# Mutations in an antibody Fv designed against a Ralstonia sulfur transfer protein

Target, a sulfur transfer protein from Ralstonia (possibly one domain of it): MARTLRRARIARTCFAMTLNVTLNDLSLALPAGSTLADAIAFVTTTAAPQLQIAPPFAASVNGDFVPKARHAQHALRSGDRIALVQPVVGG

Starting Fv, heavy and light variable domains: VH: QVQLVESGGNVVQPGRSLRLSCTASGFTFSYSDFHWVRQAPDKGLEWVAIILTMFGVEFYADSVKGRFTISRDNSKDTLYLQMNSLRAEDTAVYYCAKDQEEGYSYAYMDVWGQGTTVTVSS VL: DIQMTQSPSTLSASVGDRVTITCRASQSIDDFLAWYQQKPGKAPKLLIYKASTLQSGVPSRFSGSGSGTEFTLTISGLQPDDFATYYCQQTSTSFTFGQGTKVEIK

The predicted pose of the binder on its target:
């Protein structure tokens, strides 16, 4: 059963500016300068099970597909909407 | 030999629908990702759509979003492009193309079909 | 979308010439760029990916360079088979092509 993780927010408090993005209905606060790869790493390595999303997956930002090779170079902006999609079963 | 062959191009009026097919051979179709790319007469190339086979998701150029649907049938090794609400600016040669990498799309298209022609005229 | 602008639009050259085609992106695309060759009535052929990596089977007289917003395709020692139209494509997102550069025999 897929679960919507709305309102989950992990604050990374510091003196630097932060970015506020969504990832599959999950609200994230990330350091300024974060990339798509950074957001993905956060949700794939967190100790909080309800936030973990297991690879492999396809990624898009604001409805635009971002190839895996580009994830580390794709700069995020506040308000970005990230979608991760896992493989289909039985395909 | 690795091959892609498009079919289904035709002359149609604006507002009509058309379905293109692309049949693959010489490689494992179910492991590959595919694109549609079009070229209007005497114009350049325009990327249209990608289908990510492993994930069952599709992405589209803004110019066709909501009107075109890319899909596949693994039992027939065939890729499709359903084109609805056709417009004069959709007139083009349509190519199907294989993504270079299996399992990870990089959007480098290393195998192309020879194209099928769609003409939308009023 | 990221706009790709090629120059020149048309180029006249002789066999043996060194030909340079440029491609400029409206924003940084790092090295996520491909070059394609297309002859009349034929499908495009991938020449170069990741800005500078030569596709298997492509002659070494083709080379690509650049990163960020400015890229070049160079043909060293132009051959009769090289008279064609060349397209760049950004592969960062939405995968837009340049408008093409036609290389004609002088």
């Amino acid at each position: 059963m897929a679960r919507t993780l709305r309102r989950a927010r992990i604050a990374r408090t510091c003196f630097a500016m932060t970015l506020n993005v969504t990832l599959n209905d999950l609200s994230l606060a990330l350091p300024a300068g974060s990339t798509l790869a950074d957001a993905i790493a956060f949700v794939t390595t967190t100790a909080a099970p309800q936030l973990q999303i297991a690879p492999p997956f396809a990624a898009s930002v604001n409805g635009d597909f971002v190839p895996k090779a580009r994830h580390a170079q794709h700069a995020l902006r506040s308000g970005d909407r990230i979608a991760l999609v896992q493989p289909v079963v039985g395909g | 030999q690795v091959q892609l062959v498009e079919s289904g191009g035709n002359v149609v009026q604006p507002g009509r629908s058309l379905r293109l097919s692309c049949t693959a051979s010489g490689f494992t179709f179910s492991y590959s990702d595919f694109h549609w790319v079009r070229q209007a007469p005497d114009k350049g190339l325009e990327w249209v759509a990608i289908i990510l086979t492993m994930f069952g998701v599709e992405f589209y150029a803004d110019s066709v979003k909501g009107r075109f649907t890319i899909s596949r049938d693994n039992s027939k090794d065939t890729l499709y492009l359903q084109m609805n609400s056709l417009r004069a600016e959709d007139t083009a040669v349509y190519y199907c193309a294989k993504d270079q990498e299996e399992g990870y799309s990089y959007a480098y298209m290393d195998v192309w079909g020879q194209g099928t022609t769609v003409t939308v005229s009023s | 979308d990221i706009q790709m602008t090629q120059s020149p639009s048309t180029l006249s050259a002789s066999v043996g010439d060194r030909v340079t085609i440029t491609c400029r992106a409206s924003q940084s695309i790092d090295d996520f760029l491909a070059w394609y060759q297309q002859k009349p009535g034929k499908a495009p052929k991938l020449l170069i990916y990741k800005a500078s990596t030569l596709q298997s089977g492509v002659p070494s007289r083709f080379s690509g360079s650049g990163s960020g917003t400015e890229f070049t395709l160079t043909i060293s020692g132009l051959q009769p088979d090289d008279f064609a139209t060349y397209y760049c494509q950004q592969t960062s997102t939405s995968f837009t092509f340049g408008q093409g550069t036609k290389v004609e025999i002088k």

Residues are numbered sequentially along each chain, without an antibody numbering scheme. Those labelled heavy or light belong to the antibody. All structures and effects come from computation and interface scoring, and none has been measured in the laboratory.

The site combines a largely nonpolar surface with several charged residues. In the starting model, CDR-H2 lies against target Pro56 to Ala58, Ser60 and Val85 to Val88. Target Phe65, in a loop, is surrounded by CDR-H2, CDR-H3 and CDR-L3, with the acidic target Asp64 beside it. The helical target residues Lys68, Ala69, Arg70 and Gln73 face CDR-H3 and the light chain. Each mutant is made from and compared with the baseline, the best design up to that point.

Mutant 1. Light S28R leaves predicted affinity about where it was. Light Ser28, in CDR-L1, only grazes target Arg70, and the arginine makes no lasting contact with the target. The position appears too peripheral for the added length and charge to matter. The starting design remains the baseline.

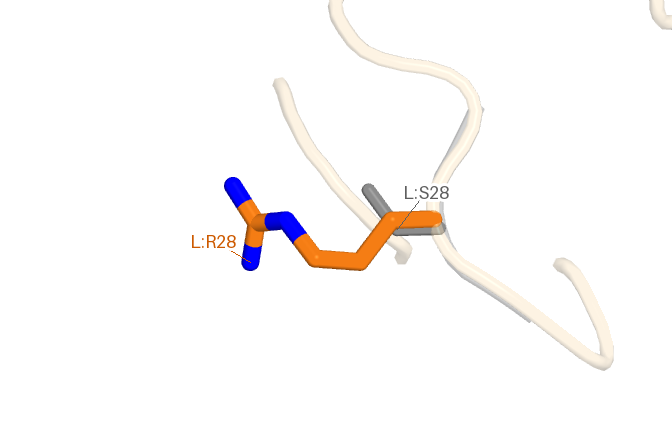
Light S28R, with no target residue near enough to be drawn; in all close-ups the old side chain is gray, the new one orange and target residues blue. Each close-up shows one of several predicted models, with close polar atoms joined by dashes; only those that persist from model to model count as bonds in the text.

Mutant 2. With light S92W, predicted affinity decreases. Light Ser92, in CDR-L3, rests against target Arg70 and forms a hydrogen bond with it. The mutant cannot be placed reliably on the target, so its contacts are unknown. A large indole probably fits poorly where a small hydroxyl meets the arginine. Serine is retained.

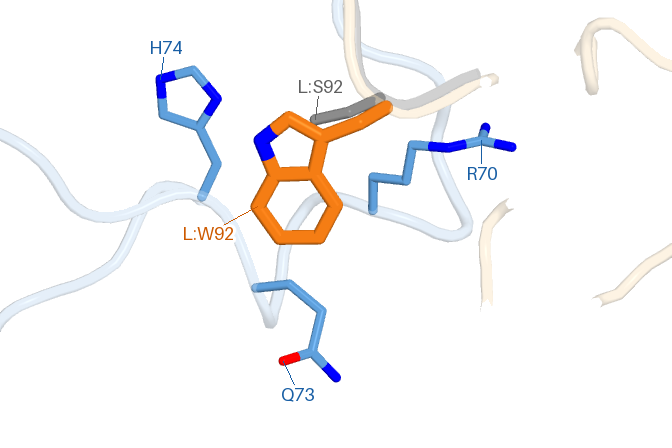
Light S92W beside target Arg70, Gln73 and His74.

Mutant 3. Heavy L52Q/Y106T is far inferior by the score and is discarded. In the baseline, heavy Leu52 of CDR-H2 touches target Phe65, and heavy Tyr106 of CDR-H3 covers target Ala69. No dependable binding mode emerges for the mutant. A polar amide is plausibly a poor partner for the phenyl ring, but this mutant does not separate the effects of the two mutations.

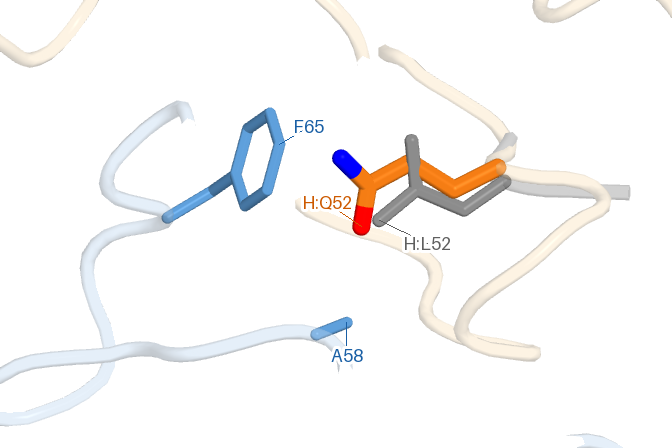
Heavy L52Q near target Ala58 and Phe65, with the mutant superimposed on the baseline pose.

Mutant 4. Computed binding goes down sharply with heavy F55M/Y104V. Heavy Phe55, in CDR-H2, spans target Pro56, Phe57, Ala58, Val85, Gln86 and Pro87, while heavy Tyr104, in CDR-H3, lies along target Lys68. The mutant's position on the target is uncertain. Both mutations remove an aromatic ring, and the loss of a broad, rigid surface at either position could explain the result. Neither is kept.

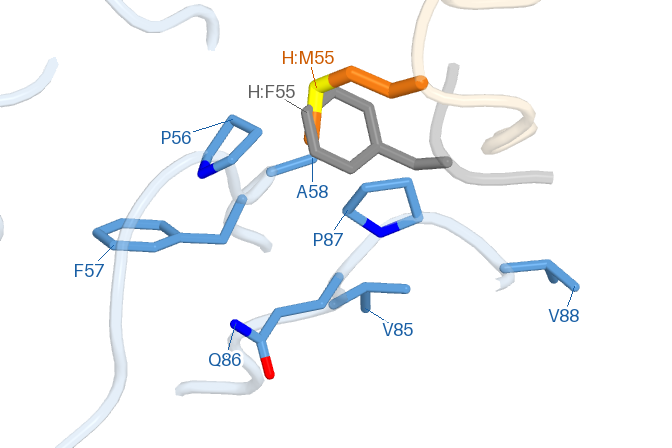
Heavy F55M with target Pro56 to Ala58 and Val85 to Val88.

Mutant 5. Light F32W is expected to hurt binding. Light Phe32, in CDR-L1, sits against target Ala69 and Arg70, and the tryptophan version gives no trustworthy complex. Since the side chain stays aromatic, its greater bulk next to the helix is a likely cause. The baseline stands.

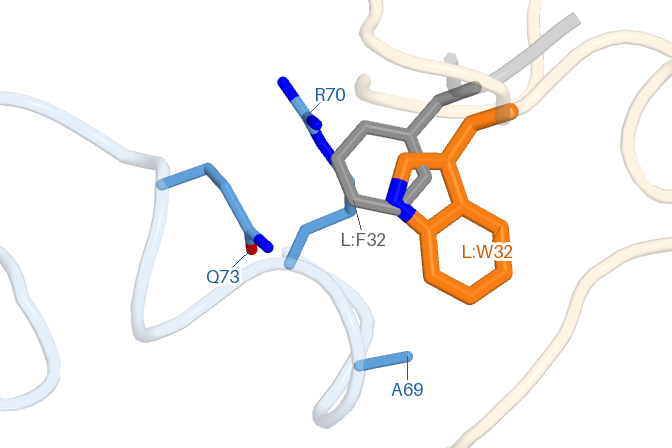
Light F32W facing target Ala69, Arg70 and Gln73.

Mutant 6. Light S94K increases predicted affinity. Light Ser94, in CDR-L3, scarcely reaches target Asp64, whereas the longer lysine lies against it and forms a salt bridge. Heavy Phe59 also gains contact with target Gly63. A positive charge probably suits this spot all the more because the starting model puts the like-charged heavy Asp62 close to target Asp64. This mutant becomes the baseline.

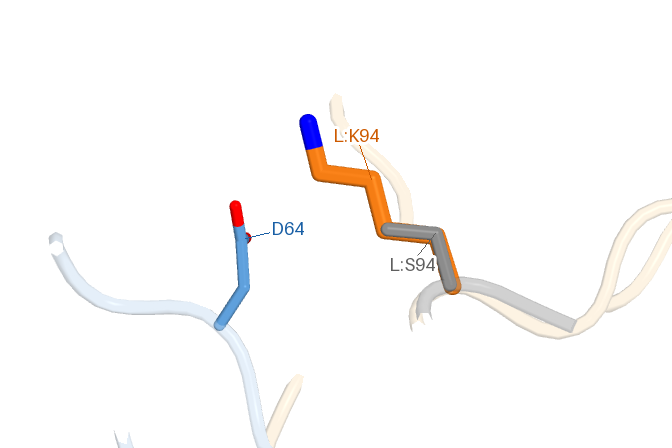
Light S94K and target Asp64.

Mutant 7. The modelled interaction gets weaker with heavy S105Y/light T93R. In CDR-H3, heavy Ser105 touches target Phe65; the tyrosine instead contacts target Lys68 and Ala69, with a backbone hydrogen bond to the latter. In CDR-L3, light Thr93 hydrogen-bonds to the backbone of target Phe65; the arginine gives this up, meets target His74 and comes close to the like-charged target Arg77. Heavy Phe59 also loses contact with target Gly63 and Asp64. Repulsion and the lost hydrogen bond may outweigh the new contacts, although neither mutation is isolated. Both are dropped.

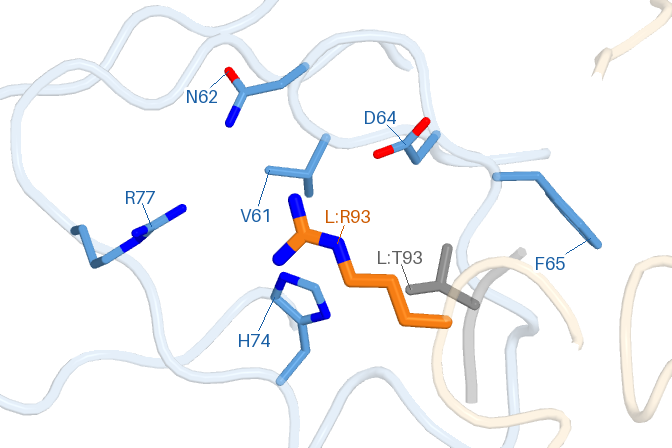
Light T93R among target Asp64, Phe65, His74 and Arg77.

Mutant 8. Computed binding goes up with heavy S105E. The serine's contact with target Phe65 gives way to a glutamate that runs alongside target Lys68 and forms a salt bridge with it, while its backbone hydrogen-bonds to the backbone of target Lys68 and Ala69. Neighbouring heavy Tyr104 gains contact with target Phe65 and its own backbone bond to target Lys68, though heavy Phe59 loses target Gly63. Complementary charge and a closer seating of CDR-H3 against the helix probably both contribute. The mutation joins light S94K in the baseline.

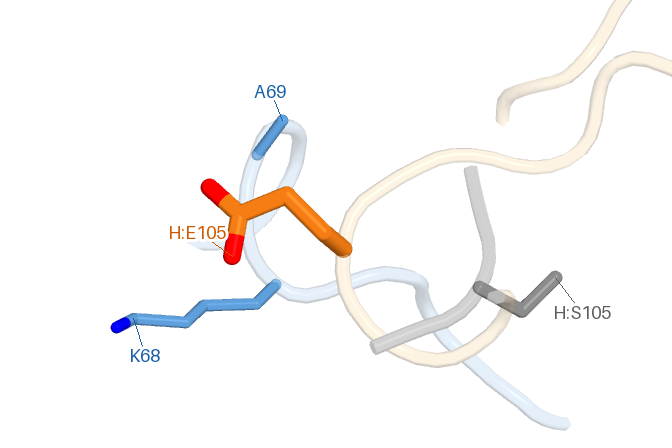
Heavy S105E with target Lys68 and Ala69, the previous antibody superimposed on the new pose.

Mutant 9. Heavy M54F lowers predicted affinity. Like heavy Met54 in CDR-H2, the phenylalanine touches target Pro87 and makes a backbone hydrogen bond with target Val88, so the ring gains no new partner. Elsewhere, the salt bridge between heavy Glu105 and target Lys68 disappears. That may account for the decline, but the local contacts do not explain it. Methionine stays.

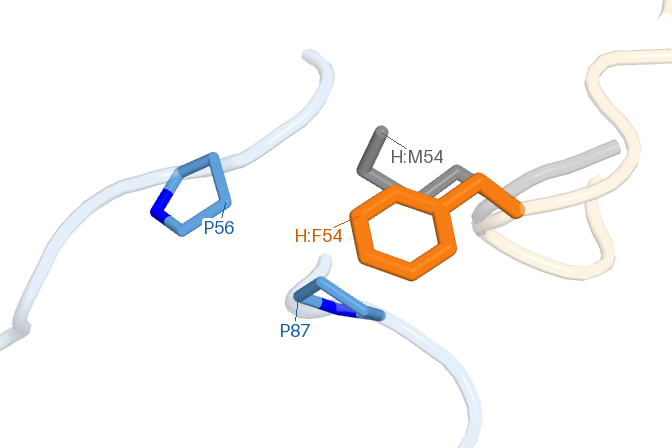
Heavy M54F near target Pro56 and Pro87.

Mutant 10. Heavy Y31E/light F32M is superior by the score. Heavy position 31, in CDR-H1, has no persistent target contact as either tyrosine or glutamate. Light Met32 keeps the phenylalanine's contacts with target Ala69 and Arg70 and also reaches target Pro67. Heavy Tyr104 gains target Pro56, while heavy Glu105 loses its backbone bond to target Lys68. A slim, flexible side chain may follow the helix better than a ring, consistent with the tryptophan result in mutant 5, but a contribution from heavy Glu31 cannot be excluded. Both mutations enter the baseline.

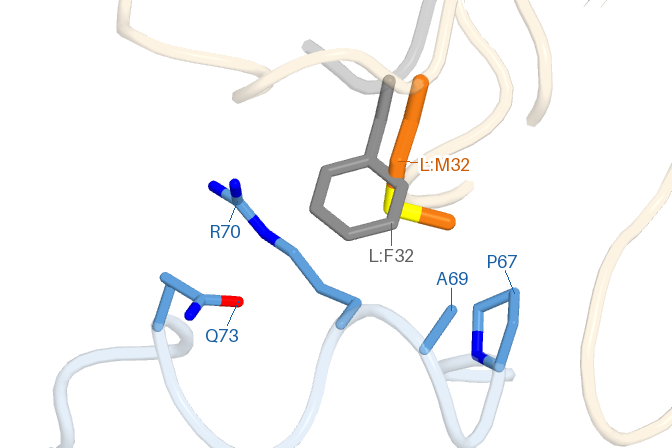
Light F32M with target Pro67, Ala69, Arg70 and Gln73.

Mutant 11. Heavy F59H makes the modelled interaction much weaker. Heavy Phe59, in CDR-H2, contacts target Ser60 and Phe65, and histidine keeps only the latter. The smaller, more polar ring presumably covers this surface less well and costs more to remove from water. The baseline is unchanged.

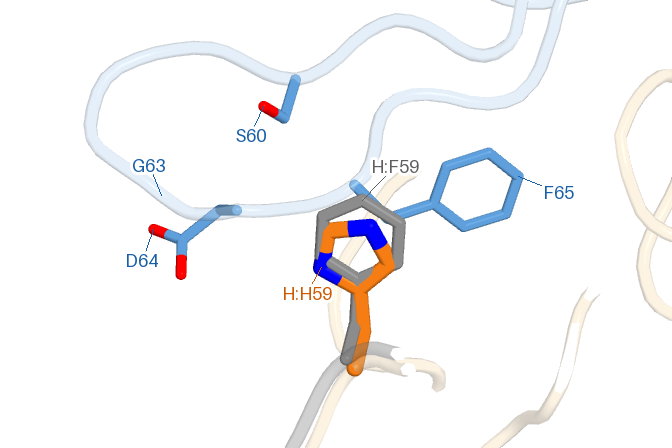
Heavy F59H beside target Ser60, Gly63, Asp64 and Phe65.

Mutant 12. Predicted affinity decreases steeply with heavy V57W. Heavy Val57, in CDR-H2, makes a compact nonpolar contact with target Val85 on a strand. The mutant does not settle into a credible binding mode, which suggests that there is too little room for an indole. Valine is kept.

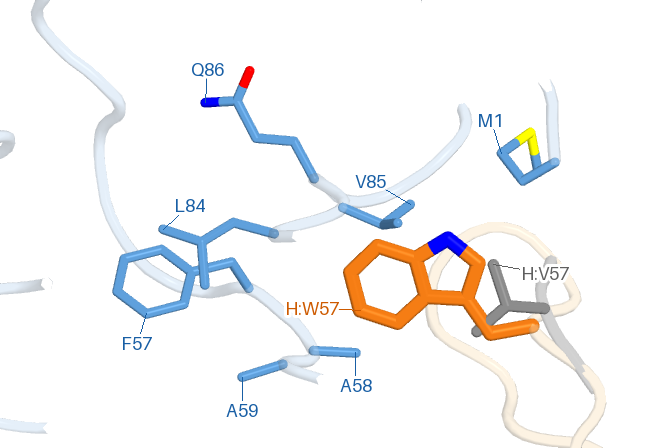
Heavy V57W near target Phe57, Ala58, Leu84, Val85 and Gln86, with the mutant superimposed on the baseline pose.

Mutant 13. Heavy Y106A has little effect on computed binding. The tyrosine's contact with target Ala69 shrinks to a faint touch on target Pro67 and Ala69, and heavy Glu105 recovers its backbone bond to target Lys68. The ring either contributes little or is compensated for by that bond. This hints that heavy L52Q is the more damaging mutation in mutant 3, although both the substitution and the baseline differ. With no clear gain, tyrosine remains.

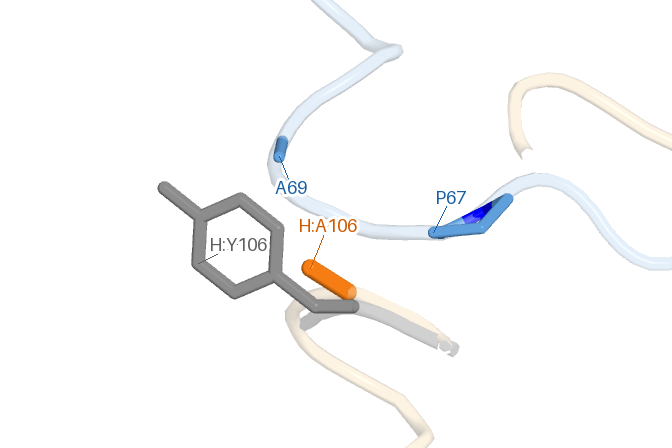
Heavy Y106A with target Pro67 and Ala69.

Mutant 14. Heavy F55Y/light S92Q is expected to hurt binding severely. Heavy Tyr55 keeps the phenylalanine's contacts except that with target Pro56. Light Ser92 touches target Arg70 without a hydrogen bond in this baseline, and the glutamine adds one. CDR-H3 also rearranges its contacts: heavy Tyr104 loses target Pro56 but bonds to the backbone of target Ala69, heavy Tyr106 gains target Phe65 and Pro67, and heavy Glu105 loses its side-by-side contact with target Lys68 and its backbone bond to target Ala69. A hydroxyl on the nonpolar patch or extra bulk at light position 92 could be responsible. Neither mutation is carried forward.

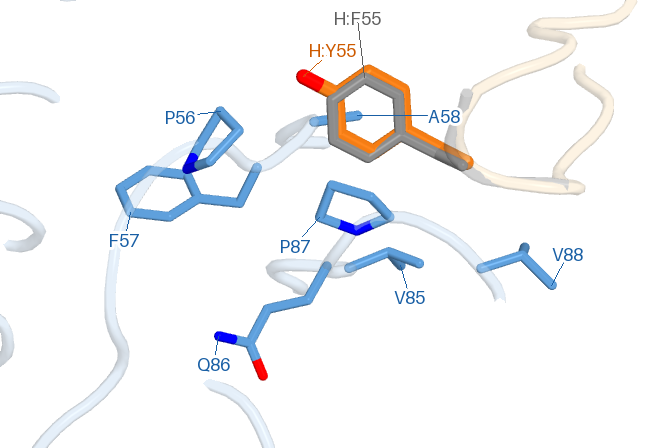
Heavy F55Y with target Pro56 to Ala58 and Val85 to Val88.

Mutant 15. With light F95I, computed binding goes down by a wide margin. Light Phe95, in CDR-L3, lies against target Phe65 and Pro67, whereas isoleucine holds no stable contact. Light Thr93 loses its hydrogen bond to the backbone of target Phe65, and light Lys94 forms a backbone bond there instead. Light Asp1 also comes near the like-charged target Asp64. Hydrophobicity alone seems insufficient without the reach and flat face of the ring, so phenylalanine stays.

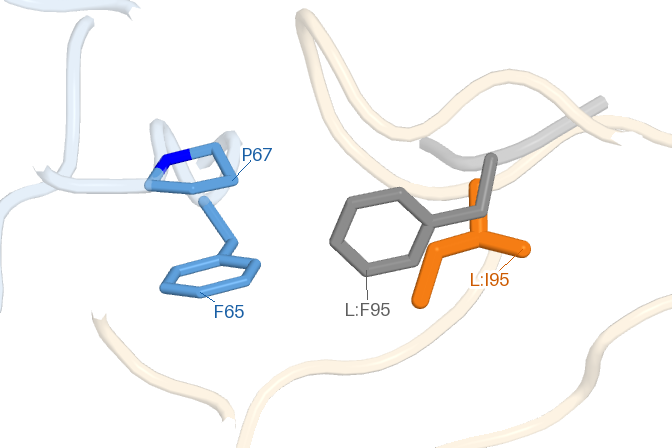
Light F95I facing target Phe65 and Pro67.

Mutant 16. Heavy L52I/F59L causes a large decrease in predicted affinity and is rejected. Both original residues contact target Phe65, and heavy Phe59 also meets target Ser60. The mutant's placement is too uncertain for contacts to be read. Both replacements are hydrophobic, so altered shape is the probable cause. Mutant 11 shows that heavy position 59 is sensitive, but the branching of heavy Ile52 may matter too.

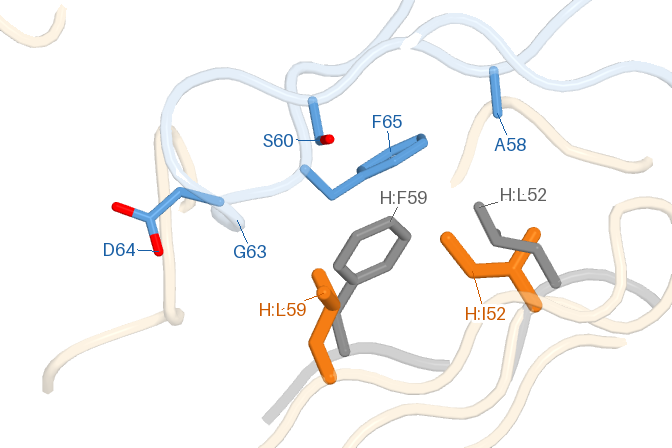
Heavy L52I/F59L around target Ala58, Ser60, Gly63, Asp64 and Phe65.

The best design overall is mutant 10, which carries heavy Y31E/S105E and light F32M/S94K. It is far superior to the starting design by the score, and its interface is modelled with confidence.

Final Fv: VH: QVQLVESGGNVVQPGRSLRLSCTASGFTFSESDFHWVRQAPDKGLEWVAIILTMFGVEFYADSVKGRFTISRDNSKDTLYLQMNSLRAEDTAVYYCAKDQEEGYEYAYMDVWGQGTTVTVSS VL: DIQMTQSPSTLSASVGDRVTITCRASQSIDDMLAWYQQKPGKAPKLLIYKASTLQSGVPSRFSGSGSGTEFTLTISGLQPDDFATYYCQQTSTKFTFGQGTKVEIK

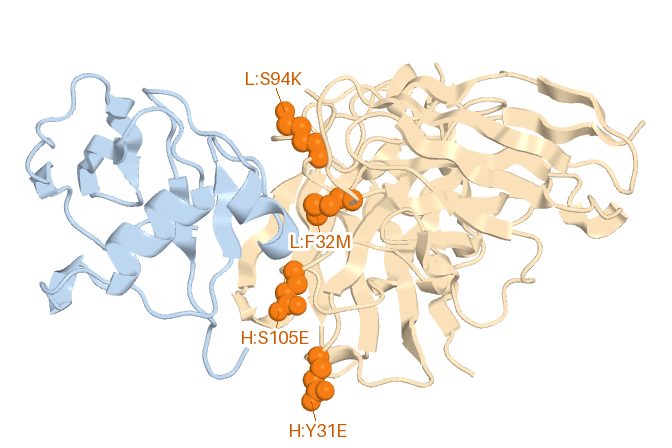
The whole final complex, with the target pale blue, the antibody pale orange and side chains that differ from the start as orange spheres.

Against this target, the predictions favor a closely fitted nonpolar core. Target Phe65 is enclosed by heavy Ile50, Leu52 and Phe59 and light Phe95, and single mutations support keeping phenylalanine at the last two positions. The neighbouring patch is covered by heavy Phe55, flanked by a flexible heavy Met54 and a compact heavy Val57. The evidence for heavy Leu52 and Phe55 is less direct, as they change only in double mutants.

Around this core, the predictions favor complementary charge: lysine at light position 94 for target Asp64, and glutamate at heavy position 105 beside target Lys68. The glutamate's salt bridge is absent from the final model, so its close contact and backbone bonding may matter as much as its charge. Near target Arg70, the preferred design retains the salt bridge from light Asp30, a small light Ser92 and a flexible light Met32, the last tested only together with heavy Y31E. Light position 28 and heavy position 106 tolerate the single substitutions tried.

The changes to avoid, by these predictions, are tryptophan at heavy position 57 or light positions 32 and 92, and smaller or more polar replacements for the rings around target Phe65. A positive charge directed toward target Arg77 is probably also unfavorable.